The target is a CoA-binding protein from Candidatus Thermoplasmatota.

Target sequence: MALITQPQQVRRIAREAEVVAVVGMSLNRERSSYNIADRVRGLYRMYYVNPVYAGEEVRGETILSSLREVPEHIDIVDVFRNPRHVAPIMEEAVAVGGDVVWLQPGSESPEVIDAYRDKIDIIAHACLGVVVAGLS

Starting binder sequence: MVKAEWAGETVEFPEGDIVNVYRRAKKTGEIVTFIMFASELLPKLKIYAKKYADYYDPVKIEKNN

Predicted starting complex, target first:
């Protein structure tokens, strides 16, 4: 388990993933979380997790209340949350055995990374949508 | 073209390029890589210089492929 910092590893993970669970996505179409999730959804089998909007729909998919409700293995847990709210998400990702947590810009902090890098693989300081745009 | 100063060097990239911004963590010496579009460099380098000055030193920027 590690902080994944090598660009080639980051690109490989984005290329090889099949299942992405987006945590904390805003339903406000003006927010980057909504636009980034929309941009990548054709590449992955997508799950949307947000306790605030649980039971509502986005793009025909029901929003789940937690990662524990995702019915299959998660390759990437894609996080859009204020850093002060990220630790519970990390605990859930570890508990369900997600492969990597991808902390989108704005969600990462040195403290959370240090606390969890020994428990689950972490990508930070990169936007999944930007990395995916660079795959050819 | 986006032109920026980084670690005493001038770097230049087309706006559509994706770039790796390498920093060294002050605490551990570990290289930490930020990945972004070149068009984001100027606003983000300015913000990150203030936000992360106590955590990281600049190393280099290069094309993400």
């Amino acid at each position: 388990m590690a902080l994944i910092t090598q660009p080639q590893q980051v690109r490989r993970i984005a290329r090889e993933a099949e299942v992405v669970a987006v945590v904390g996505m805003s339903l406000n179409r003006e927010r980057s979380s909504y636009n980034i999730a929309d941009r990548v959804r054709g590449l992955y089998r997508m799950y949307y997790v947000n306790p605030v909007y649980a039971g509502e729909e986005v793009r025909g998919e029901t929003i789940l209340s937690s990662l524990r409700e995702v019915p299959e293995h998660i390759d990437i847990v894609d996080v859009f949350r204020n850093p002060r709210h990220v630790a519970p998400i990390m605990e859930e990702a570890v508990a369900v055995g997600g492969d990597v947590v991808w902390l989108q810009p704005g969600s990462e902090s040195p403290e959370v990374i240090d606390a969890y890098r020994d428990k689950i693989d972490i990508i930070a300081h990169a936007c999944l949508g930007v990395v995916v745009a660079g795959l050819s | 073209m986006v032109k920026a100063e980084w670690a005493g060097e001038t770097v230049e990239f087309p706006e559509g390029d994706i770039v790796n911004v390498y920093r060294r963590a002050k605490k551990t010496g570990e290289i930490v890589t930020f990945i972004m579009f070149a068009s984001e460099l100027l606003p983000k380098l300015k913000i990150y210089a203030k936000k992360y000055a106590d955590y990281y030193d600049p190393v280099k920027i290069e094309k993400n492929n």

Every structure and binding outcome described here is a computational prediction, and none has been measured.

## Mutant 1: position 37

The first change is F to Y at position 37, in the binder's fourth strand, where F37 rests against the target's V130. With tyrosine in place, predicted binding falls, and the starting design is kept. Y37 still meets V130, so the added hydroxyl may simply be a poor match for this nonpolar spot.

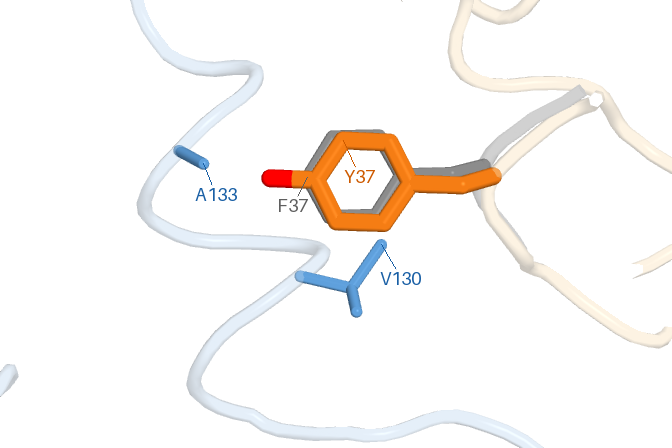
F to Y at position 37, with the old side chain gray, the new one orange, and the target's V130 and A133 blue. Only one of the repeated predictions is pictured each time, with dashes for its possible hydrogen bonds; the discussion ignores those that don't recur across predictions.

## Mutant 2: positions 18 and 34

This mutant combines I to M at position 18 with F to G at position 34. I18, in the third strand, touches the target's V130 and A133, while F34, in the fourth, lies against its H125. The calculation suggests much poorer binding. No reliable arrangement of the two proteins emerges, and this mutant alone cannot show which change is responsible.

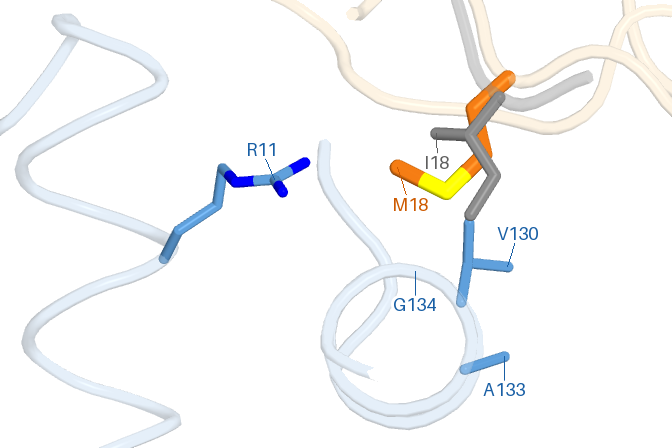
I to M at position 18, near the target's V130, A133 and G134.

## Mutant 3: positions 55 and 64

Two loop residues change: Y to H at position 55 and N to I at position 64. Y55 contacts the target's P110, and N64 hydrogen-bonds to its R11. In short, the prediction is far worse. The binder's placement becomes uncertain. Histidine offers less surface and isoleucine's side chain cannot hydrogen-bond, so either could contribute.

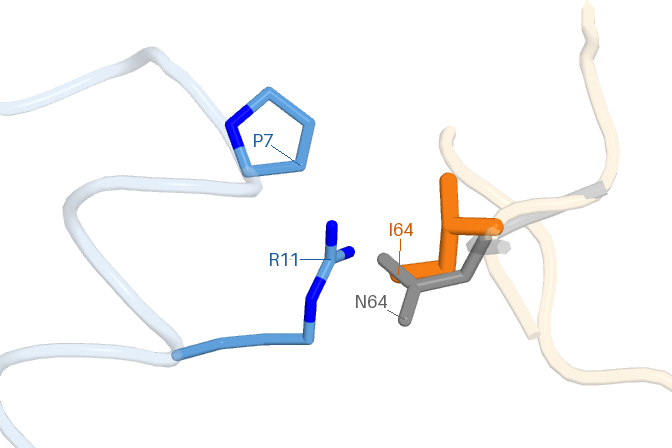
N to I at position 64, with the target's P7 and R11.

## Mutant 4: position 34

Now F to G at position 34 is made alone, removing the ring that meets the target's H125. Predicted binding stays about level, and the change is not kept. G34 only grazes H125, but the binder's R23 gains a hydrogen bond to it, which may compensate. The loss in mutant 2 therefore probably comes from M18, alone or together with G34.

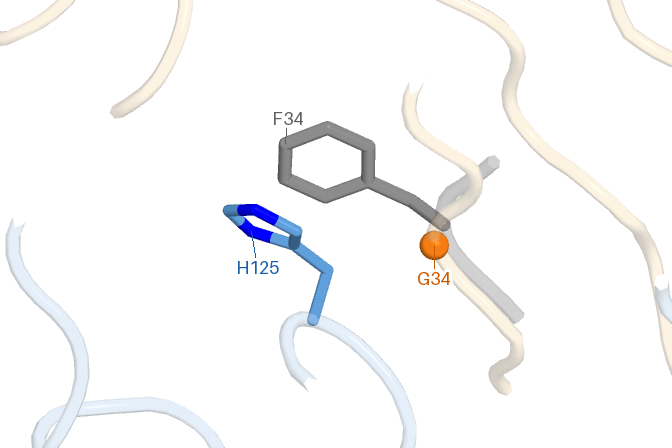
F to G at position 34, beside the target's H125.

## Mutant 5: positions 35 and 64

Here I to F at position 35 accompanies N to G at position 64. I35, in the fourth strand, nestles among the target's V10, A126 and V131 and shares a backbone hydrogen bond with its H125. N64 bonds to the target's R11. Modelling points to much weaker binding, with no dependable complex. A ring may crowd the space that isoleucine fills, though glycine also removes the side chain facing R11.

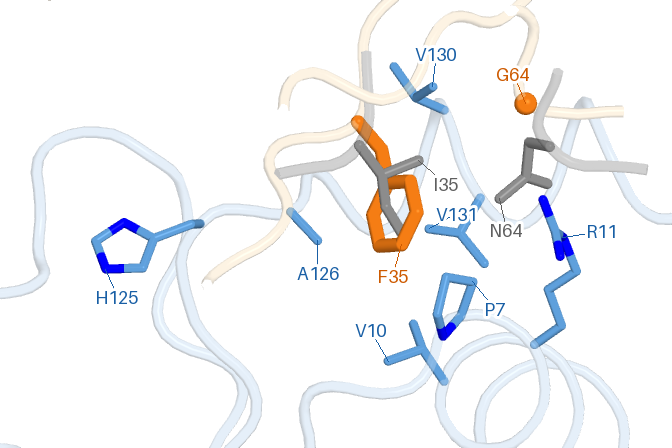
I to F at position 35 and N to G at position 64, with target residues including V10, R11, A126 and V131.

## Mutant 6: position 20

The change is N to L at position 20, where the third strand meets the target's P7. The computed verdict is much worse. The binder cannot be placed with confidence, so contacts offer no explanation, but a hydrophobic replacement is evidently not always favored beside a proline.

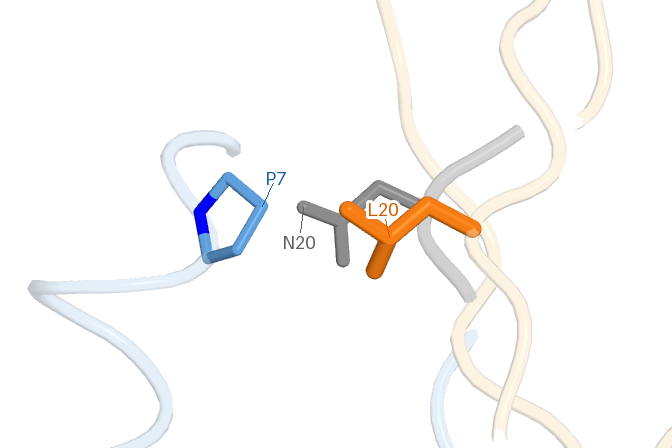
N to L at position 20, next to the target's P7.

## Mutant 7: position 32

V to A at position 32 shortens a fourth-strand side chain that touches the target's H125. With alanine there, predicted binding drops sharply, and no clear binding mode remains. Valine both covers more surface and favors a strand more than alanine does, and either property may matter.

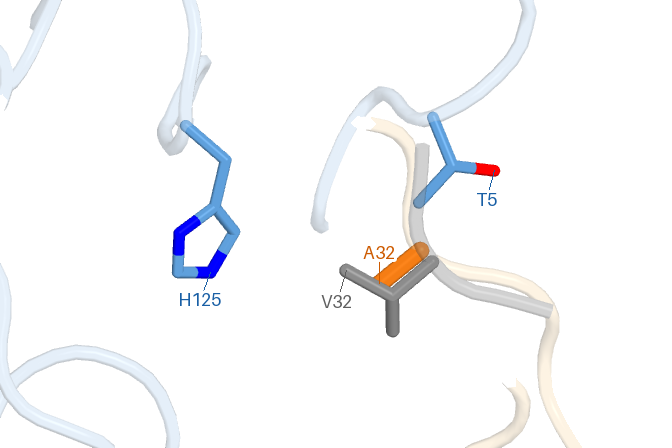
V to A at position 32, with the target's T5 and H125.

## Mutant 8: position 43

P to R at position 43 alters a residue in the binder's helix that has no lasting contact with the target. The calculation suggests better binding, and this becomes the best design so far. R43 makes no lasting contact either, but the binder's Y52 now reaches the target's P110. Replacing the rigid proline may let the helix settle differently.

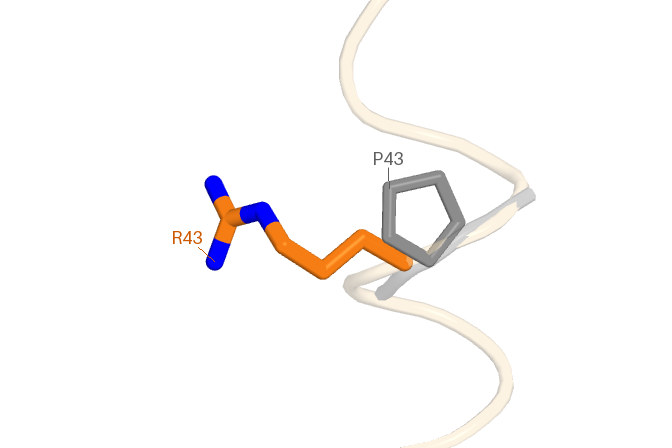
P to R at position 43, with no target residue close enough to show.

## Mutant 9: position 52

Y to F at position 52 removes the hydroxyl from the helix residue now touching the target's P110. In a word, the prediction is better, and F52 is carried forward with R43. The ring contacts the target's E108, P110 and H125. The binder's Y55 also gains contact with the target's E111, and the binder's Y56 hydrogen-bonds to H125. Without a hydroxyl to accommodate, the ring probably seats more closely.

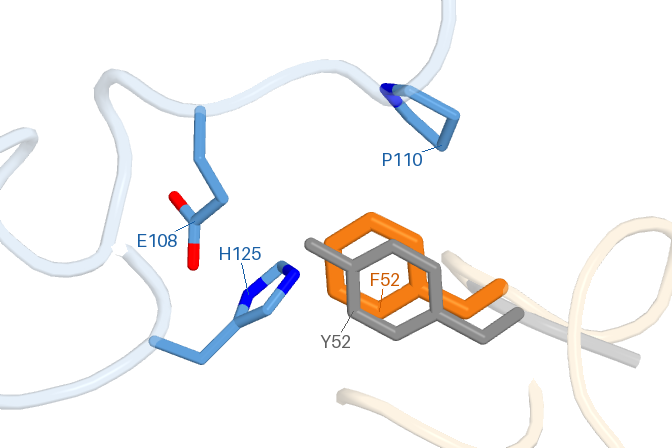
Y to F at position 52, among the target's E108, P110 and H125.

## Mutant 10: position 15

E to K at position 15 reverses the charge of a loop residue with no regular target contact. With lysine in place, expected binding is about the same, so E15 stays. The binder's I35 picks up the target's P7, but K15 remains off the interface, which probably explains the indifference to its charge.

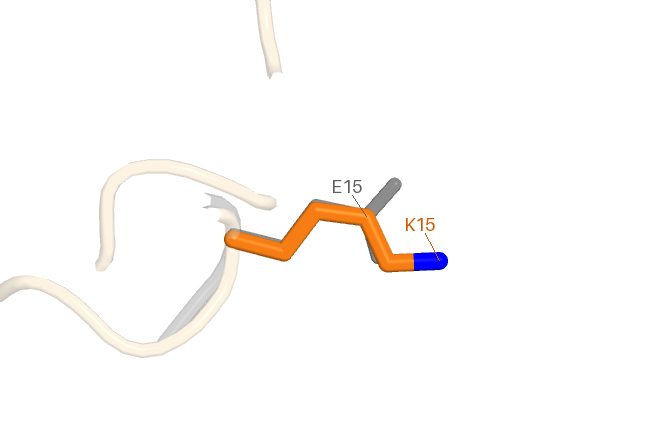
E to K at position 15, with no target residue in range.

## Mutant 11: position 52

F to V at position 52 replaces the ring lying against the target's E108, P110 and H125. Modelling indicates much poorer binding than for the best design so far. V52 has no stable target contact, and the binder's Y55 loses both its packing and its hydrogen bond with the target's E111. Valine seems too short to span the gap.

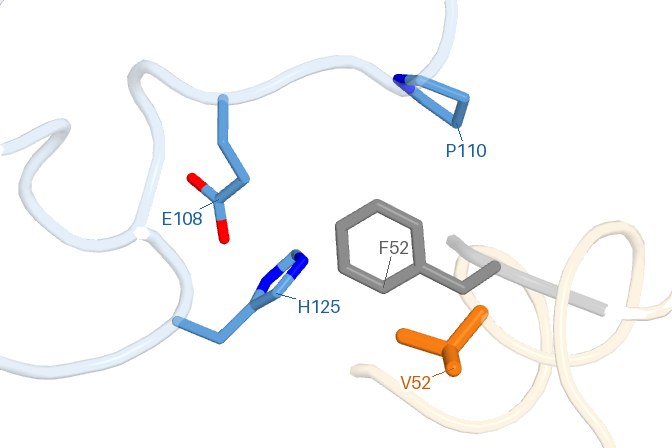
F to V at position 52, with the target's E108, P110 and H125.

## Mutant 12: position 34

F to A at position 34 leaves a methyl group where a ring meets the target's H125. Put briefly, the prediction is far worse. A34 still touches H125 and the binder's R23 bonds to it, but the binder's F52 and Y56 both lose their hold on that histidine. Since glycine is tolerated in the starting design, the ring may matter more once those newer contacts exist.

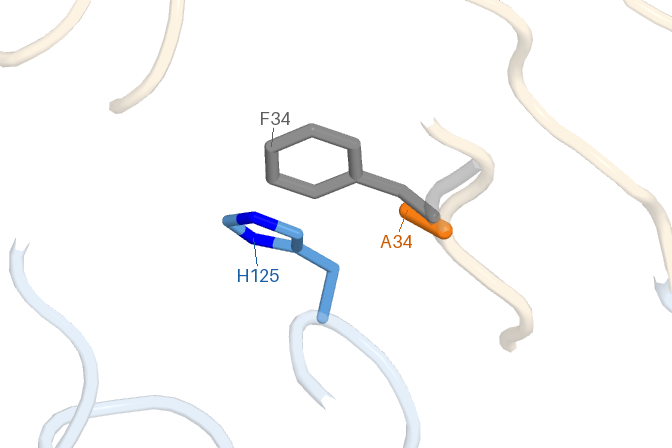
F to A at position 34, beside the target's H125.

## Mutant 13: position 18

I to S at position 18 puts a small polar residue where isoleucine covers the target's V130 and A133. With serine there, predicted binding falls steeply. S18 only brushes V130, and the likely cost is leaving this hydrophobic face of a target helix uncovered.

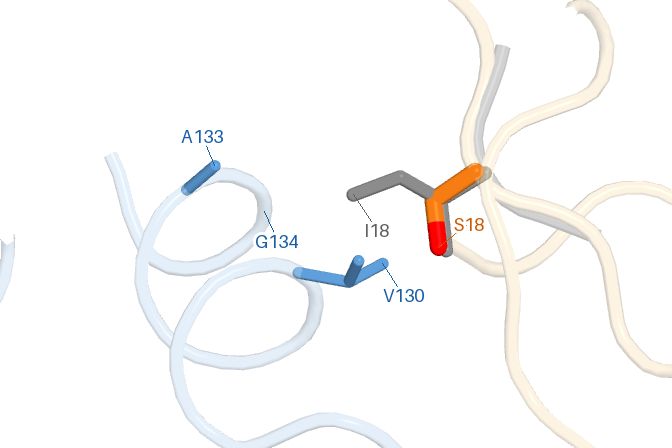
I to S at position 18, facing the target's V130, A133 and G134.

## Mutant 14: position 51

K to Y at position 51 changes a helix residue in marginal contact with the target's G106 and E108. The calculation suggests much weaker binding. Y51 finds no consistent partner, and its neighbor F52 comes away from the target's E108, P110 and H125. The bulky ring may displace the helix, or lysine's charge may be useful near E108.

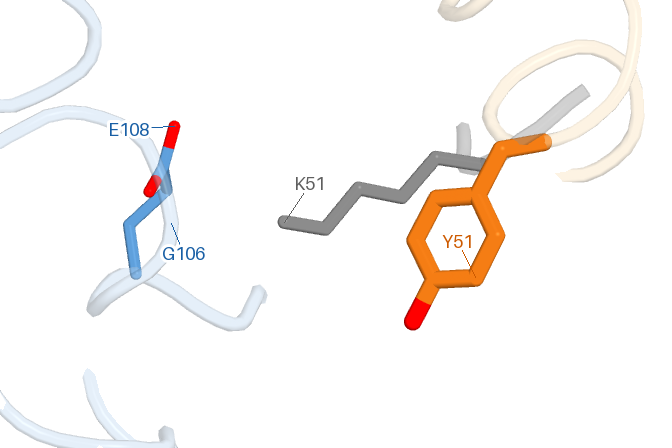
K to Y at position 51, near the target's G106 and E108.

## Mutant 15: positions 31 and 52

This mutant pairs I to L at position 31 with F to Q at position 52. I31, in the fourth strand, lightly touches the target's T5, while F52 meets its E108, P110 and H125. The predicted result, in brief, is far worse, with no trustworthy arrangement of the complex. Losing the ring is a plausible cause given mutant 11, but L31 may contribute.

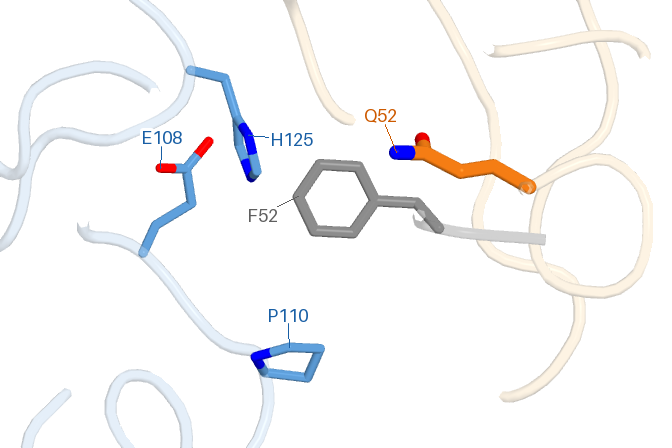
F to Q at position 52, with the target's E108, P110 and H125.

## Mutant 16: positions 6 and 39

W to F at position 6, in the first strand, comes with S to K at position 39, in the helix. Neither original residue consistently touches the target. With both changes in place, predicted binding rises, giving a new best design so far. F6 and K39 also stay off the interface, so contacts do not explain the gain, and neither can be credited separately.

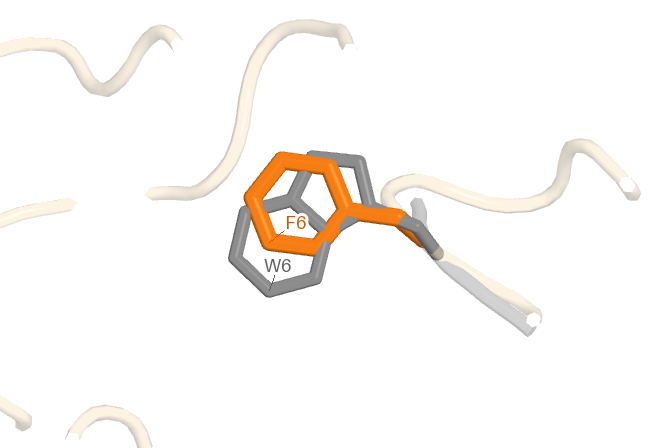
W to F at position 6, with no target residue near enough to draw.

## Mutant 17: position 34

F to T at position 34 exchanges the ring on the target's H125 for a small, branched polar group. Modelling suggests much poorer binding, and the binder has no well-defined position. Threonine generally suits strands, so the missing ring is the likelier problem, as in mutant 12.

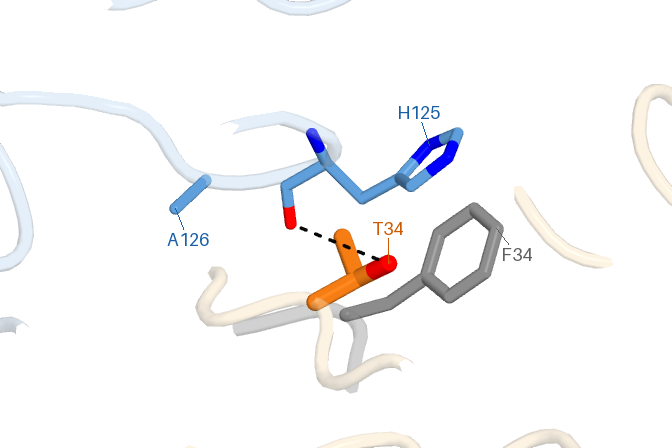
F to T at position 34, with the target's H125 and A126.

## Mutant 18: position 31

I to D at position 31 introduces a charge at a fourth-strand site that only skims the target's T5. The computed verdict is far worse. There is no reliable complex to inspect, but aspartate is a poor strand former and may unsettle the binder's main contact strand.

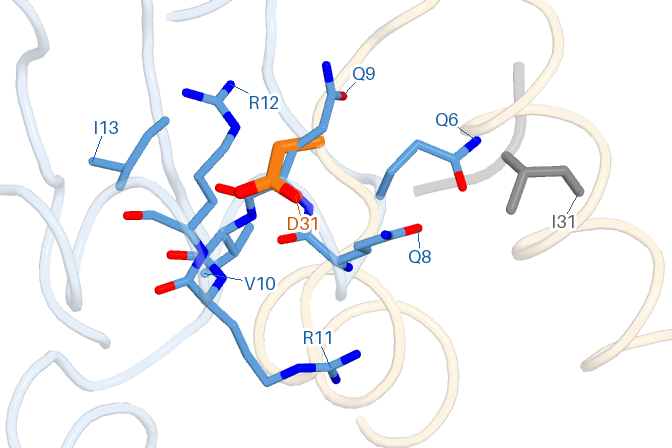
I to D at position 31, laid onto the earlier design's pose, with target residues including Q6, V10 and R11.

## The final design

The best design overall is mutant 16, which carries P to R at position 43, Y to F at position 52, W to F at position 6 and S to K at position 39. It is predicted to bind far better than the starting design, with a confidently modelled interface.

Final sequence: MVKAEFAGETVEFPEGDIVNVYRRAKKTGEIVTFIMFAKELLRKLKIYAKKFADYYDPVKIEKNN

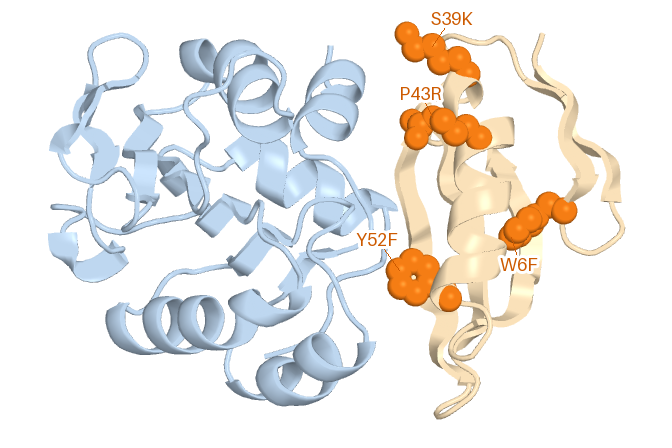
The final complex, with the target pale blue, the binder pale orange, and side chains that differ from the start as orange spheres.

The predictions favor a binder whose fourth strand hydrogen-bonds to the target, from T33 to the target's T5 and from the backbone of I35 to that of its H125. Nonpolar side chains cover the neighboring target surface: isoleucine at 35 against V10, A126 and V131, isoleucine at 18 against V130 and A133, and phenylalanine at 37 against V130.

Around the target's H125, P110 and E111, they favor the aromatic group of F34, F52, Y55 and Y56, with plain rings at 34 and 52 and hydrogen-bonding tyrosines at 55 and 56. The binder also retains N20 against the target's P7, and polar links from E30 and N64 to the target's R117 and R11, though neither link is tested alone.

The predictions disfavor small residues at binder positions 18, 32 and 52, and at 34 once the aromatic group has formed. They also argue against a ring hydroxyl at 37 or 52, leucine at 20, aspartate at 31 and tyrosine at 51. Positions outside the interface deserve attention too, since changes there can improve predicted binding without touching the target.